Side-chain swaps in an antibody Fv against the amidohydrolase PncC

The binder covered a patch of nicotinamide-nucleotide amidohydrolase PncC, from a Chlamydiota bacterium, where a charged helix lay beside a lysine-bearing loop, a short strand and the C-terminal end of the sequence shown. Every structure and every verdict on binding described here came from computation, and none from experiment.

Target sequence: MSQQEKIHQLLIEKRKTLAIAESCSGGHLAAKFTSIPDASKYFLGSMITYSNALKEKVLSVSKETLRVSGAASRETADEMLIGLMKISDADFGIAVTGIAGPSGGTKEKPIGTVFIAVGAKNKKPHIIECHFEGDRASIMEASCQKALEEFSYLIQD

Starting Fv, heavy and light variable domains: VH: EVQLVQSGAEVKKPGSSVKVSCKASGGSFSRFANNWVRQAPGQGLEWMGGIVLAYDSINYAQKFQGRVTITADESTSTAYMELSSLRSEDTAVYFCARPLYPSSDYLEIWGQGTMVTVSS VL: QSVLTQPPSASGTPGLRVTISCSGSSSRIGRNPINWYQHLPGTAPKLLIHSNKKRRSGVPDRFSGSKSGTSASLAISGLQSEDEADYYCAAYRYSSSIWVFGGGTKLTVL

Residues are numbered sequentially along each chain, not by an antibody convention, and binder residues are labelled heavy or light. In the starting model, the heavy chain met the target's helix at R74, D78, E79 and I82 and its loop from N122 to P125. The light chain reached target H126, E150, Y153 and D157. Each mutant was compared with the baseline, the best design up to that point.

Mutant 1. Heavy D105L replaced a CDR-H3 aspartate that formed a salt bridge with target K124. The mutant ranked far lower and was discarded. No reliable binding pose emerged, so the leucine's contacts could not be assigned. Removing a small, charged residue from beside the lysine may have unsettled the loop or its docking.

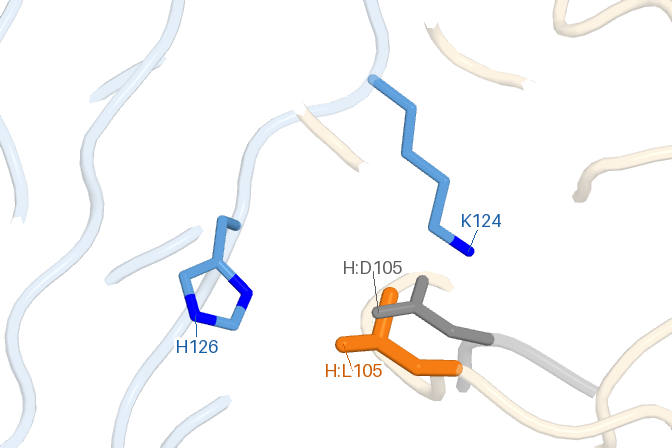
Heavy D105L near target K124 and H126, with the old side chain in gray, the new one in orange and target residues in blue. Here and below, any dashes link polar atoms that lie close in one sampled model; some don't hold up in repeat predictions, and the text doesn't count them.

Mutant 2. Heavy S104L changed the neighboring serine, which made a backbone hydrogen bond with target K124. The result was a large predicted gain, and this mutant became the baseline. Leucine kept that bond and also packed against target R74, although heavy Y55 lost a backbone hydrogen bond with target N122. Arginine has a nonpolar stem beneath its charged tip, and leucine probably covered surface that serine was too short to reach.

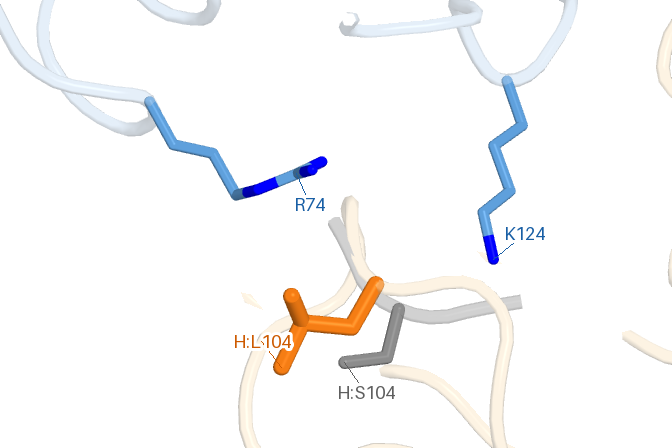
Heavy S104L with target R74 and K124.

Mutant 3. Heavy D105G removed the side chain of the aspartate, which in the new baseline only grazed target K124. This was predicted to be damaging, and the aspartate stayed. Glycine grazed the same lysine, so direct contacts did not explain the loss. Since both leucine and glycine fell short, aspartate may have helped shape CDR-H3 or offered favorable charge at a distance.

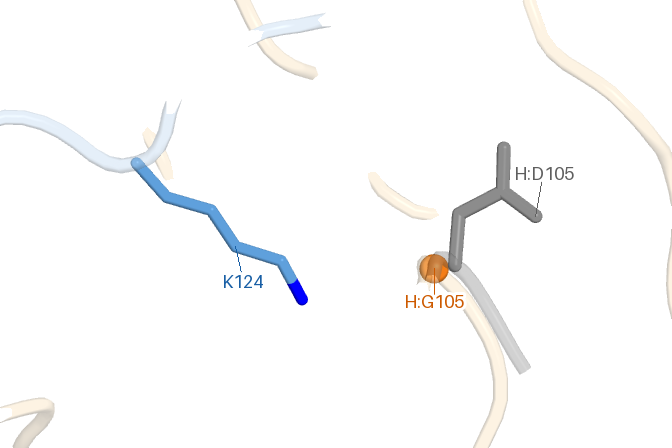
Heavy D105G beside target K124.

Mutant 4. Heavy A54V enlarged a CDR-H2 alanine that had no consistent contact with the target. It ranked higher and was carried forward. Valine brushed target I82, and light S95 gained a backbone hydrogen bond with target K123. A larger nonpolar group plausibly suited the isoleucine, though so faint a contact may not have been the whole explanation.

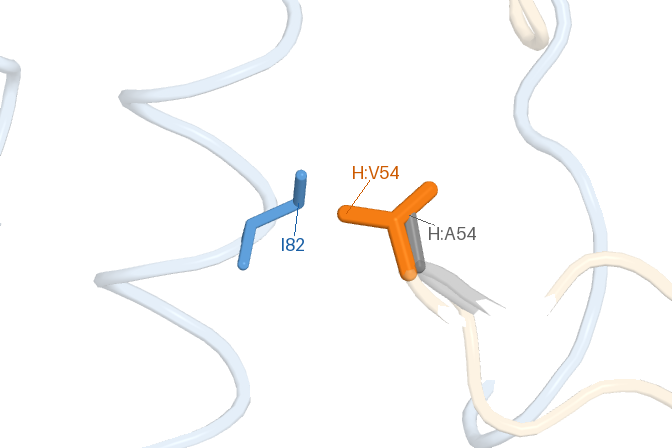
Heavy A54V beside target I82.

Mutant 5. Heavy A33G trimmed a CDR-H1 alanine that lacked any persistent target contact. The swap was predicted to be tolerated, with no advantage, and was not kept. Glycine likewise stayed clear of the target. Elsewhere, heavy D56 gained a backbone hydrogen bond with target N122, while heavy P102, light R28 and light S95 lost polar contacts, apparently at little net cost.

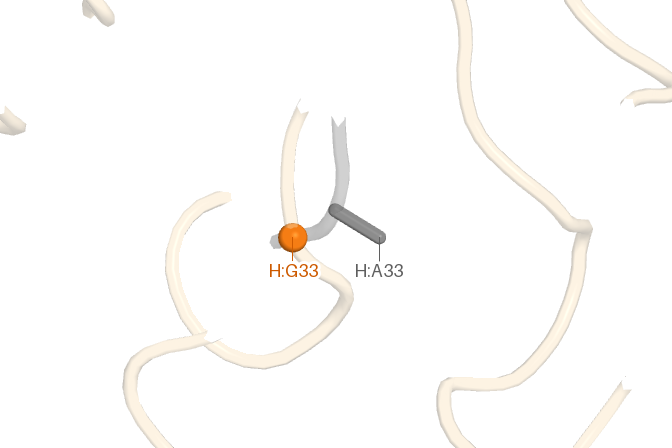
Heavy A33G, with no target residue close enough to draw.

Mutant 6. Light Y94K replaced a CDR-L3 tyrosine that rested against target P125 and H126. A large predicted loss followed, and the baseline stood. Lysine retained only the H126 contact. Heavy L104 also came away from target R74 and light S95 lost its bond with target K123, although heavy D105 regained its salt bridge with target K124. A broad aromatic ring probably fitted the proline and histidine better than a flexible chain, which also brought positive charge toward the target's lysines.

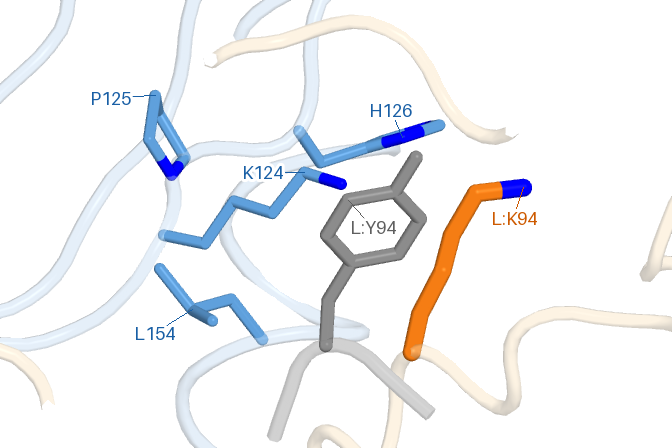
Light Y94K among target K124, P125, H126 and L154.

Mutant 7. Light S95I altered a serine that hydrogen-bonded to and packed against target D157, and made a backbone hydrogen bond with target K123. The ranking hardly moved, so serine was retained. Isoleucine made backbone hydrogen bonds with both residues and packed against target L154 and D157, while other light-chain residues gained contacts with target H126 and Q156. The added packing may simply have offset the loss of the hydroxyl.

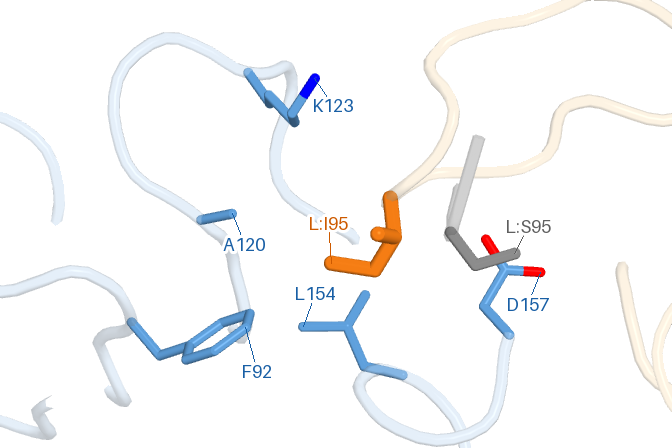
Light S95I among target F92, A120, K123, L154 and D157.

Mutant 8. Light I29F put an aromatic ring in place of a CDR-L1 isoleucine with no regular target contact. It was predicted to be neutral and was set aside. Phenylalanine did not engage the target either, suggesting that this position contributed little directly.

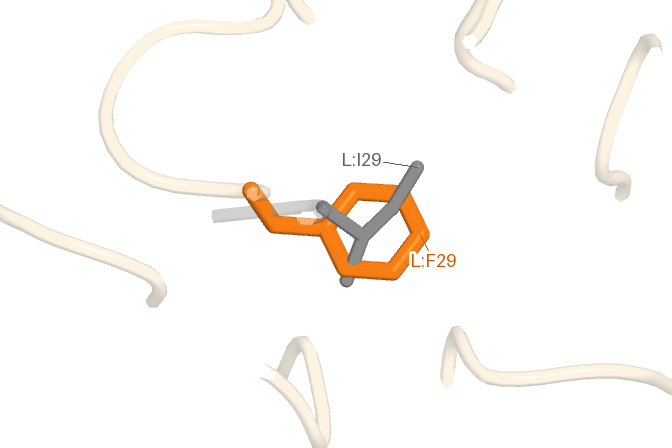
Light I29F, with no target residue near enough to show.

Mutant 9. Heavy L104E exchanged the leucine that lay against target R74 and made a backbone hydrogen bond with target K124. The swap was predicted to be severely damaging, and leucine remained. Glutamate kept the backbone bond and formed a salt bridge with R74. Some contacts appeared elsewhere, but heavy Y55 lost packing on target D78, heavy P102 its bond with target K124, and light Y94 its packing on target P125. The ion pair probably could not repay the cost of stripping water from a carboxylate near the acidic D78. Taken together, serine, leucine and glutamate pointed to nonpolar packing as the useful feature here.

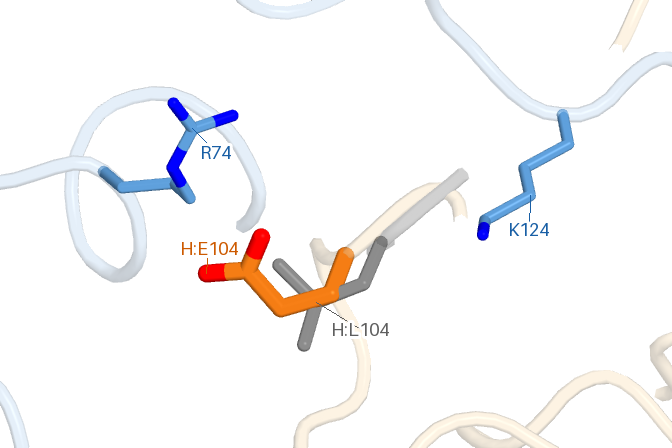
Heavy L104E with target R74 and K124.

Mutant 10. Heavy V52Y substituted a CDR-H2 valine that made no lasting contact with the target. This was predicted to be advantageous and set a new baseline. Tyrosine packed against target K124, with which heavy S103 also gained a backbone hydrogen bond. Heavy S103 and heavy S57 added packing on target D78 and K123, respectively, while light S95 lost its bond with K123. The ring likely spanned a gap that valine could not, giving the long lysine side chain a surface to lie on.

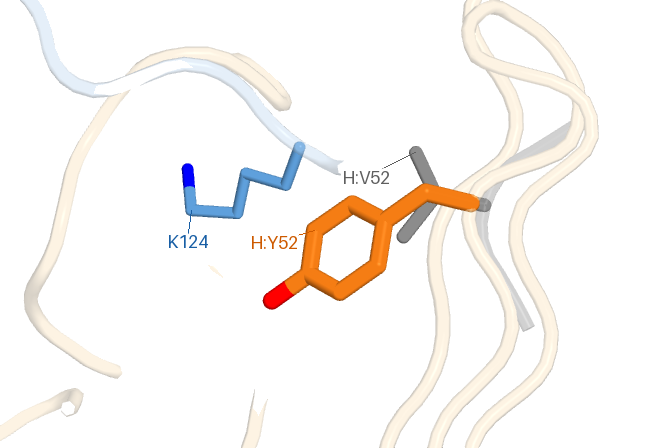
Heavy V52Y beside target K124.

Mutant 11. Heavy N59D placed a negative charge at a CDR-H2 asparagine that only skimmed target K123. The mutant ranked about level with the baseline and was not adopted. Aspartate formed a salt bridge with K123, but heavy S57 lost its hydrogen bond to the backbone of target N122. The changes may have cancelled, or the ion pair may have been worth little in competition with water.

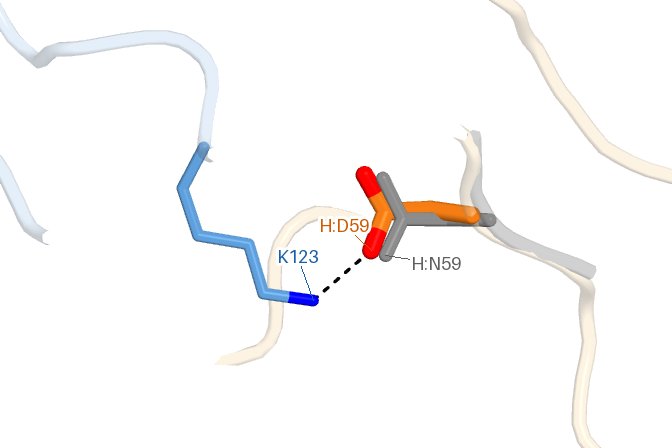
Heavy N59D beside target K123.

Mutant 12. Heavy P102S replaced a CDR-H3 proline whose backbone hydrogen-bonded with target K124. Neither a gain nor a loss was predicted, and proline stayed. Serine preserved the bond, and heavy N59 gained one with target K123. The contact at this position apparently did not depend on the proline ring.

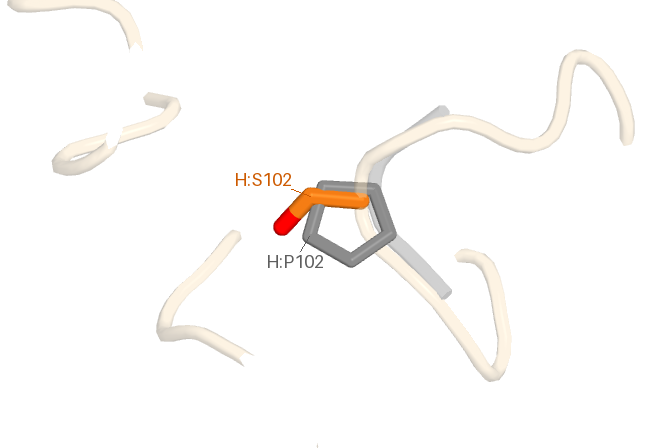
Heavy P102S, with no target residue drawn nearby.

Mutant 13. Heavy R31F removed a CDR-H1 arginine that formed salt bridges with target D78 and E79 and packed against the latter. The swap was predicted to be tolerated but brought no improvement, leaving the baseline unchanged. Phenylalanine made only glancing contact with E79. The salt bridges therefore seemed dispensable, perhaps because water served those acids equally well.

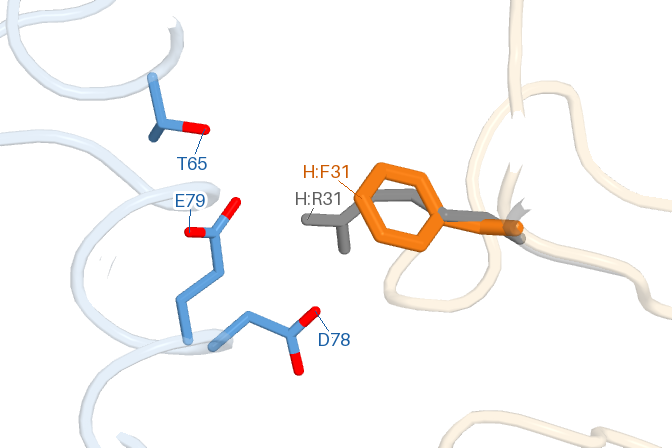
Heavy R31F near target T65, D78 and E79.

Mutant 14. Heavy S57A took the hydroxyl from a CDR-H2 serine that hydrogen-bonded to the backbone of target N122 and packed against target K123. Its rank was essentially unchanged, and it was not carried forward. Alanine kept the packing without the hydrogen bond, while heavy Y55 lost contact with K123. Neither lost interaction appeared to matter much.

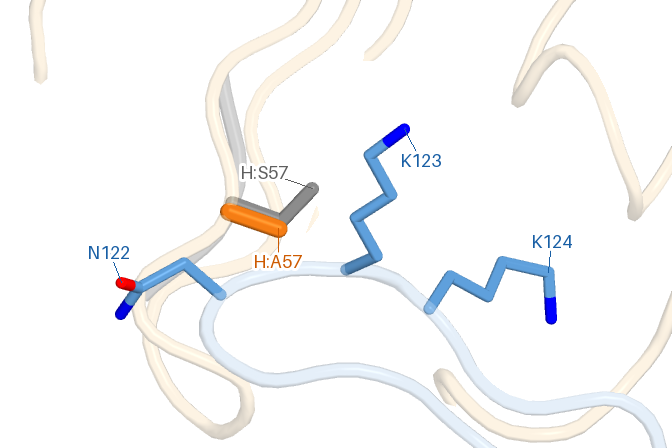
Heavy S57A beside target N122, K123 and K124.

Mutant 15. Heavy N59R introduced a positive charge at the asparagine that skimmed target K123. It ranked alongside the baseline, which was retained. Arginine also made only marginal contact, and heavy S57 lost its packing on K123. With asparagine, aspartate and arginine all ranking alike, charge at this position seemed unimportant.

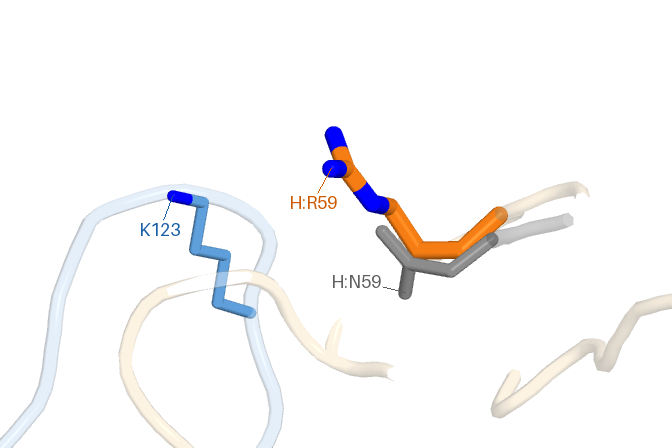
Heavy N59R beside target K123.

The best design overall was mutant 10, which combined heavy S104L, A54V and V52Y. It ranked far higher than the starting Fv, and its interface was predicted with confidence.

Final Fv: VH: EVQLVQSGAEVKKPGSSVKVSCKASGGSFSRFANNWVRQAPGQGLEWMGGIYLVYDSINYAQKFQGRVTITADESTSTAYMELSSLRSEDTAVYFCARPLYPSLDYLEIWGQGTMVTVSS VL: QSVLTQPPSASGTPGLRVTISCSGSSSRIGRNPINWYQHLPGTAPKLLIHSNKKRRSGVPDRFSGSKSGTSASLAISGLQSEDEADYYCAAYRYSSSIWVFGGGTKLTVL

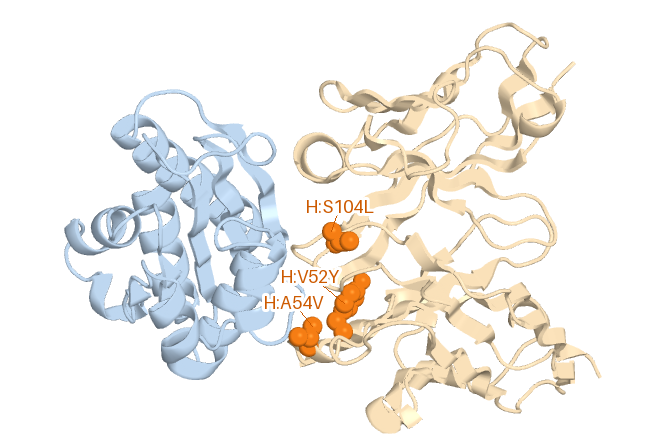
The final complex, with the target in pale blue, the binder in pale orange and the side chains that differ from the start as orange spheres.

Against this target, the predictions favored nonpolar and aromatic packing, even on charged residues. They called for leucine at heavy 104 against target R74, tyrosine at heavy 52 against target K124, and tyrosine at light 94 over target P125 and H126. Valine was preferred to alanine at heavy 54, near target I82, and aspartate to either replacement at heavy 105. The backbone of heavy 102 to 104 also hydrogen-bonded with target K124. Heavy Y55, spanning the target's helix and loop, and light R93, paired with target D157, were part of the modelled interface but were never varied.

The swaps to avoid, by these predictions, were glutamate at heavy 104, lysine at light 94, and leucine or glycine at heavy 105. Heavy 31, 33, 57, 59 and 102 and light 29 and 95 accepted the alternatives tried. Adding a salt bridge brought no predicted gain, so the models favored a binder that covered the target's R74, K124, P125 and H126 with well-fitting side chains over one that merely matched charges.